Target, a Rap1a immunity protein domain-containing protein from Alphaproteobacteria: MRSVLIAAIATAGITGAAQADNYKAMDLMSPCQEADNSARWGEAAETECEQYINGFVAALKATGNAGAGSMICPPEQNTPDEVRWAFMRWVHQDFSPRREMHASEALMETMKEAFPCN

Starting binder, a nanobody: DVQLVESGGGLVQPGGSLRLSCAASGDISSFLRMGWYRQAPGKQRELVATISKGGKTKYADSVKGRFTISRDNAKNTVYLQMNSLRPEDTAVYYCNAIQEPSSYGFGEYWGQGTLVTVSS

The site was mostly helical. One side offered the target's Asp36, Glu46, Asp81 and Glu82, and the other Trp85, Met88, Arg89 and His92. Numbering runs sequentially along each chain rather than by an antibody scheme. All structures and binding effects here were computed, so none should be taken as an experimental result.

## Candidate 1: Gly54Asn

With Gly54Asn in CDR2, predicted binding was improved. Glycine had only grazed the target's Asp36. Asparagine hydrogen-bonded to the backbone of target Ala35 and Ser38, made a backbone-to-backbone bond with Asp36, and lay against Asp36, Asn37 and Ser38. Binder Ser52 also gained a hydrogen bond to Asp36. A short amide probably suited the exposed backbone where this helix ended, and the candidate became the incumbent.

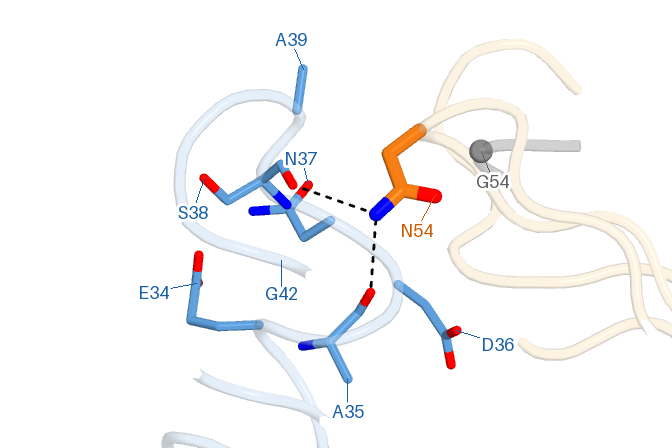
Gly54Asn beside target Ala35 to Ser38, with the old side chain gray, the new one orange and target residues blue. Only one of the repeated predictions is pictured each time, with dashes for its possible hydrogen bonds; the discussion ignores those that don't recur across predictions.

## Candidate 2: Four changes in CDR2 and CDR3

Lys53Asn and Lys58Arg in CDR2, with Pro101Thr and Phe106Glu in CDR3, made the nanobody far less likely to bind, by the model. No reliable pose emerged. In the incumbent, Lys53 bonded through its backbone to target Asp36, Lys58 paired with acidic side chains, Pro101 touched Gln33 and His92, and Phe106 covered Trp85, Met88, Arg89 and His92. Putting glutamate on that partly hydrophobic patch may have been costly, but no change was isolated.

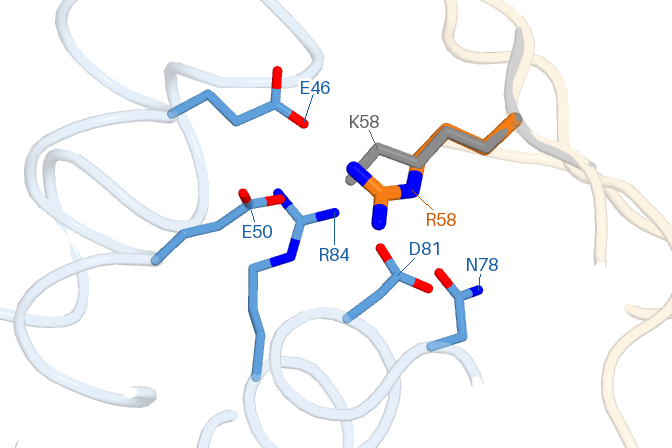
Lys58Arg laid onto the incumbent's pose, near target Glu46, Glu50, Asp81 and Arg84.

## Candidate 3: Lys56Asn

Predicted affinity fell sharply with Lys56Asn in CDR2. Lysine had formed salt bridges with the target's Asp36 and Glu46 and a hydrogen bond to the Ala35 backbone. Asparagine only brushed Ala35 and Glu46, and binder Ser52 lost its bond to Asp36. This acidic spot seemed to need lysine's reach and charge.

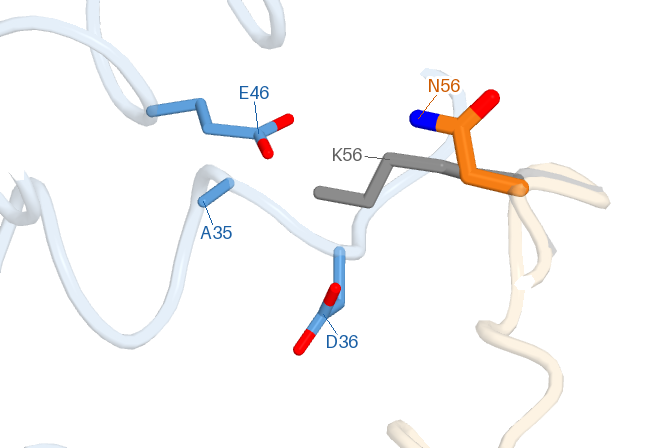
Lys56Asn with target Ala35, Asp36 and Glu46.

## Candidate 4: Leu32Asn

Leu32Asn in CDR1 gave weaker predicted binding. Leucine had rested against the target's Gln33, Asp36, Asn37 and Trp85, whereas asparagine offered just a hydrogen bond to Asn37. Binder Lys56 also lost its bond to the Ala35 backbone. The new polar contact apparently did not repay the lost packing.

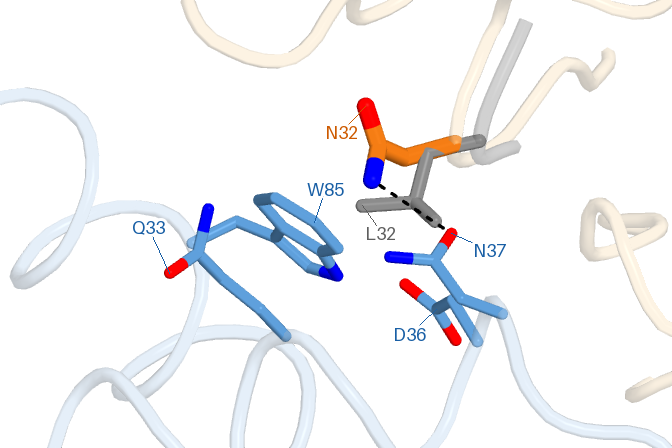
Leu32Asn among target Gln33, Asp36, Asn37 and Trp85.

## Candidate 5: Lys58Tyr

The nanobody carrying Lys58Tyr in CDR2 was predicted to bind much more weakly. The model could not place it with confidence. Lysine had bridged to the target's Glu46, Glu50 and Asp81, despite the like charge of Arg84 nearby. A neutral ring could not form such salt bridges, which likely explained the loss.

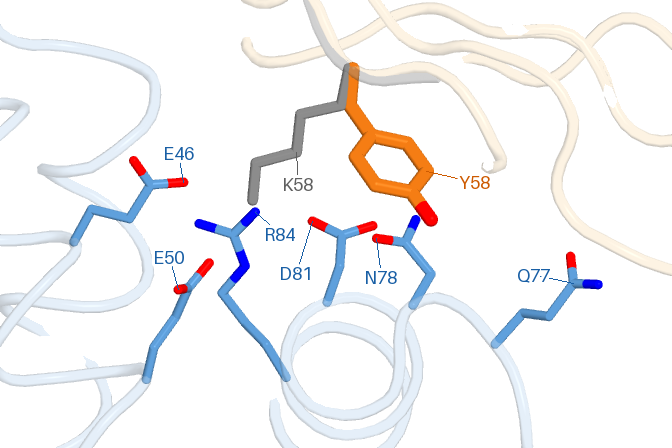
Lys58Tyr laid onto the incumbent's pose, near target Glu46, Glu50, Asp81 and Arg84.

## Candidate 6: Four changes in CDR1 and CDR3

Arg33Lys in CDR1, with Ser102Thr, Ser103Glu and Phe106Met in CDR3, raised predicted affinity. Lys33 stayed on the target's Trp85, giving up arginine's salt bridge to Asp81 but also its closeness to the positive Arg84. Thr102, like serine, hardly touched target His92, while Glu103 reached Phe95 from a position that had lacked steady contact. Met106 kept target Met88 and Arg89 but left Trp85 and His92.

Nearby, binder Leu32 shifted from Asn37 and Trp85 toward Met88, and binder Thr50 settled on Trp85. Credit could not be divided among the four changes, and all were carried into the new incumbent.

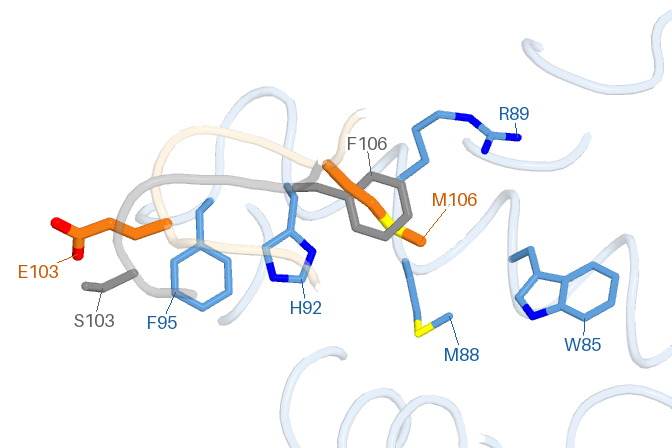
Phe106Met and Ser103Glu with target Trp85, Met88, Arg89, His92 and Phe95.

## Candidate 7: Glu100Gln

Predicted binding was stronger with Glu100Gln in CDR3. Glutamate had hydrogen-bonded to the target's Asn37, and glutamine bonded to both Asn37 and Gln33. An amide can donate as well as accept hydrogen bonds, which plausibly made it the better partner for two other amides. This candidate took over as incumbent.

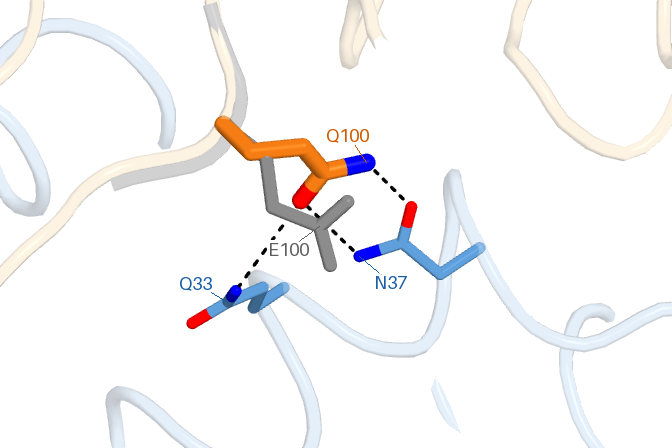
Glu100Gln with target Gln33 and Asn37.

## Candidate 8: Ser52Thr

Ser52Thr in CDR2 reduced predicted binding. Both side chains sat against the target's Asp36, but only serine hydrogen-bonded to it. Threonine's extra methyl group may have turned the hydroxyl out of position, and serine was retained.

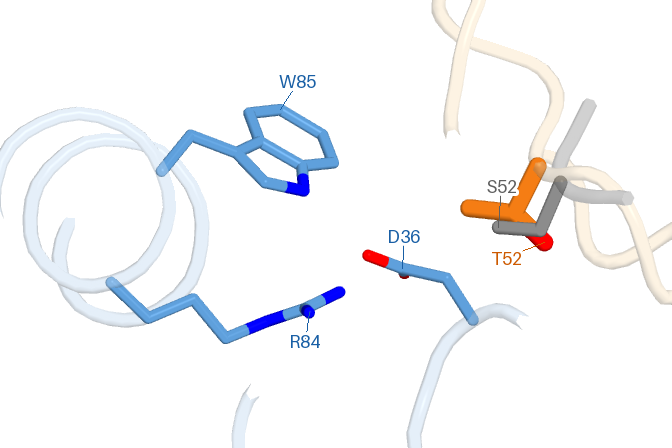
Ser52Thr near target Asp36, Arg84 and Trp85.

## Candidate 9: Glu108Val

After Glu108Val in CDR3, predicted affinity dropped steeply. Glutamate had lain along the target's Arg89 and formed a salt bridge with it, while the short, neutral valine scarcely reached it. Binder Lys33 picked up a salt bridge to target Asp81 as other contacts shuffled, but this apparently did not compensate.

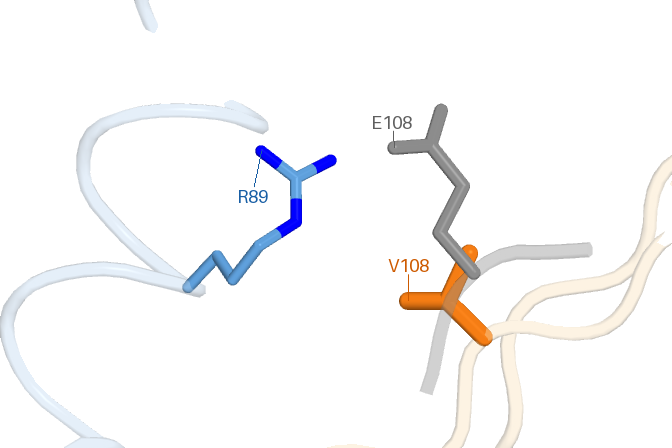
Glu108Val opposite target Arg89.

## Candidate 10: Thr57Ile

Thr57Ile in CDR2 left predicted binding essentially unchanged. Neither side chain made lasting contact with the target, so swapping a hydroxyl for hydrocarbon presumably mattered little. The incumbent kept threonine.

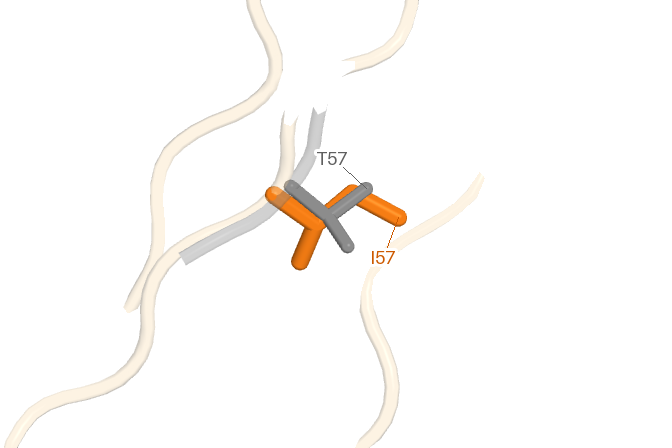
Thr57Ile, with no target residue close enough to be drawn.

## Candidate 11: Leu32Phe

With Leu32Phe in CDR1, the nanobody was much less likely to bind, by the model. Leucine had touched the target's Asp36 and Met88, and phenylalanine spread over Gln33, Asp36, Asn37 and Trp85. However, binder Lys53 lost its backbone bond to Asp36 and binder Gln100 its bond to Gln33. The ring may have pushed the neighboring loops out of register, so wider contact did not mean a better fit.

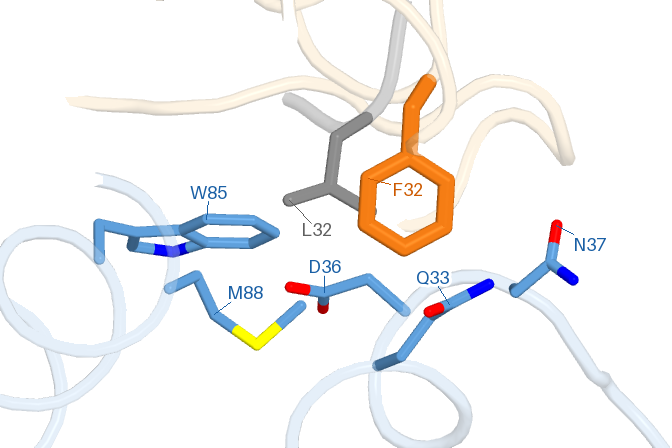
Leu32Phe among target Gln33, Asp36, Asn37, Trp85 and Met88.

## Candidate 12: Leu32Asn

Leu32Asn, now made on the current incumbent, greatly weakened predicted binding. Where leucine had fitted against the target's Asp36 and Met88, asparagine yielded no dependable pose. Together with candidates 4 and 11, this suggested that the position needed a hydrophobic side chain of moderate size.

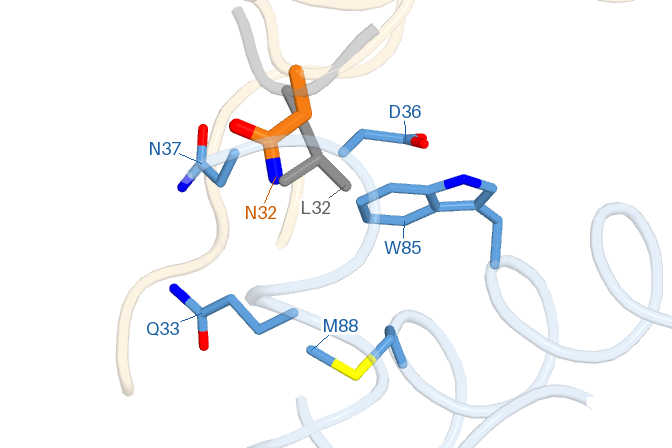
Leu32Asn near target Gln33, Asp36, Asn37, Trp85 and Met88.

## Candidate 13: Ile98Trp

Predicted binding was greatly reduced by Ile98Trp in CDR3. Isoleucine had leaned on the target's Trp85, and tryptophan touched Arg89 as well. Meanwhile, binder Leu32 traded Met88 for Asn37 and Trp85, framework Leu47 left target Asn78, and binder Lys33 gained a salt bridge to Asp81. The bulky ring may have shifted the whole fit, though the contacts gave no clear cause.

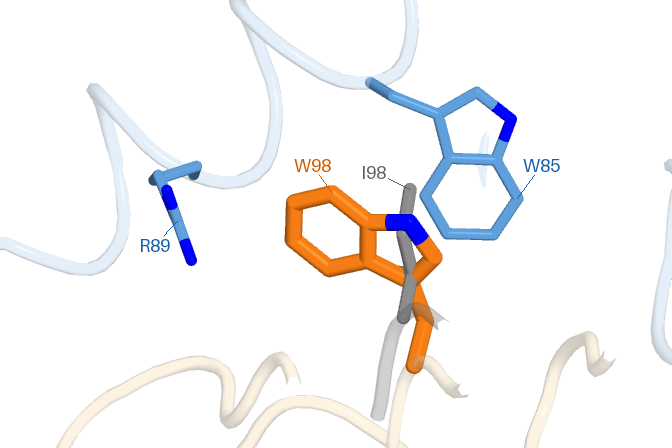
Ile98Trp against target Trp85 and Arg89.

## Candidate 14: Four changes in CDR2 and CDR3

Combining Asn54Gly and Lys56Gly in CDR2 with Pro101Ala and Glu108Leu in CDR3 made predicted affinity fall heavily. No trustworthy pose was found. The changes removed the side chains that had bonded to the target's Ala35–Ser38 backbone, paired with Glu46, covered Gln33, Met88 and His92, and paired with Arg89, respectively. Earlier single changes implicated positions 54, 56 and 108, but the share of Pro101Ala remained unknown.

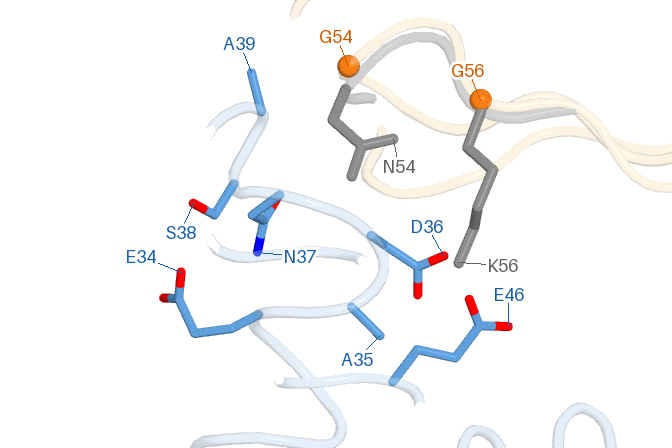
Asn54Gly and Lys56Gly laid onto the incumbent's pose, near target Ala35 to Ser38 and Glu46.

## Candidate 15: Asn54Gln

Asn54Gln in CDR2 was predicted to bind far more weakly. Asparagine had bonded to the backbone of target Ala35, Asp36 and Ser38, but glutamine merely touched Asn37. Binder Ser52 and Lys53 also lost their bonds to Asp36, and binder Gln100 its bond to Gln33. One extra methylene seemed enough to misplace the amide and unsettle its neighbors.

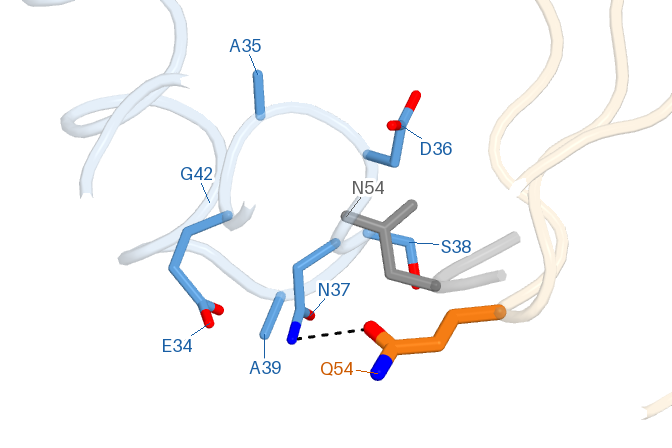
Asn54Gln beside target Ala35 to Ser38.

## Candidate 16: Glu108Ile

Predicted binding was much weaker with Glu108Ile in CDR3. Glutamate's salt bridge to the target's Arg89 was no longer possible, and the model settled on no convincing pose. As with valine, hydrocarbon appeared to be a poor substitute for the negative charge.

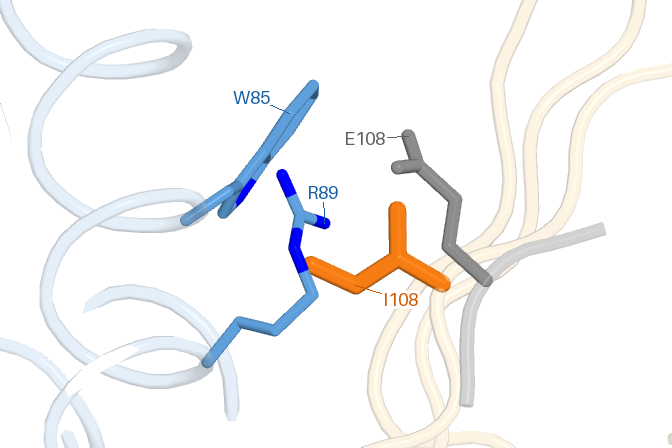
Glu108Ile near target Trp85 and Arg89.

## Candidate 17: Four changes in CDR2 and CDR3

Thr50Ala and Asn54Asp in CDR2, with Thr102Ala and Glu103Lys in CDR3, sharply lowered predicted affinity. The pose was too uncertain to read. Thr50 had rested on target Trp85, while Thr102 and Glu103 had only skimmed the His92 and Phe95 end of the site. Aspartate at 54 would lack asparagine's side-chain hydrogen-bond donor and put negative charge near target Asp36, making it a plausible but unproven cause.

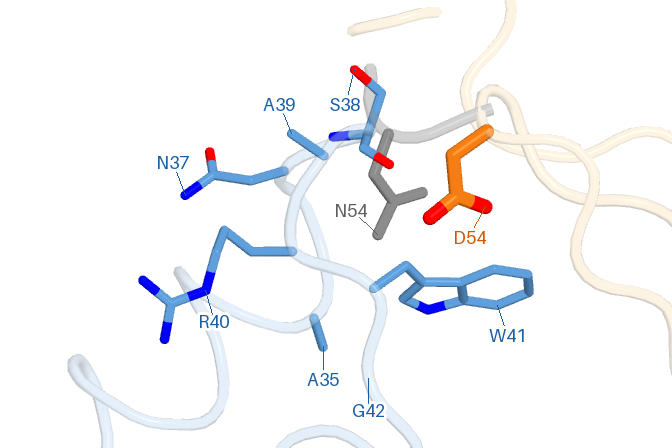
Asn54Asp near target Ala35, Asn37, Ser38 and Ala39.

## What this target wanted

Candidate 7 finished best, with a confidently modelled interface and far stronger predicted binding than the start. It carried Arg33Lys, Gly54Asn, Glu100Gln, Ser102Thr, Ser103Glu and Phe106Met.

Final sequence: DVQLVESGGGLVQPGGSLRLSCAASGDISSFLKMGWYRQAPGKQRELVATISKNGKTKYADSVKGRFTISRDNAKNTVYLQMNSLRPEDTAVYYCNAIQQPTEYGMGEYWGQGTLVTVSS

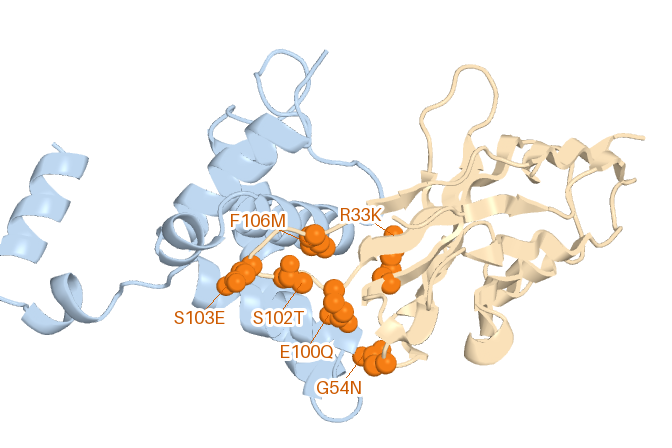
The final complex, with the target pale blue, the binder pale orange and side chains that differ from the start as orange spheres.

The predictions favored short polar side chains at binder positions 52 and 54: serine for target Asp36 and asparagine for the Ala35–Ser38 backbone. Glutamine at 100 suited target Gln33 and Asn37. They also favored complementary charges, with binder Lys56 and Lys58 facing Glu46 and Asp81, and binder Glu108 facing Arg89.

Against the target's Trp85 and Met88, the model preferred the medium-sized Leu32 and Ile98. Binder Lys33, Thr50, Pro101 and Met106 added packing in that region, and framework Tyr37 bonded to target Glu82, though none was tested alone. The predictions argued against neutralizing the paired charges, putting aromatic rings at 32 or 98, making 32 polar, or enlarging Ser52 or Asn54 by even one carbon.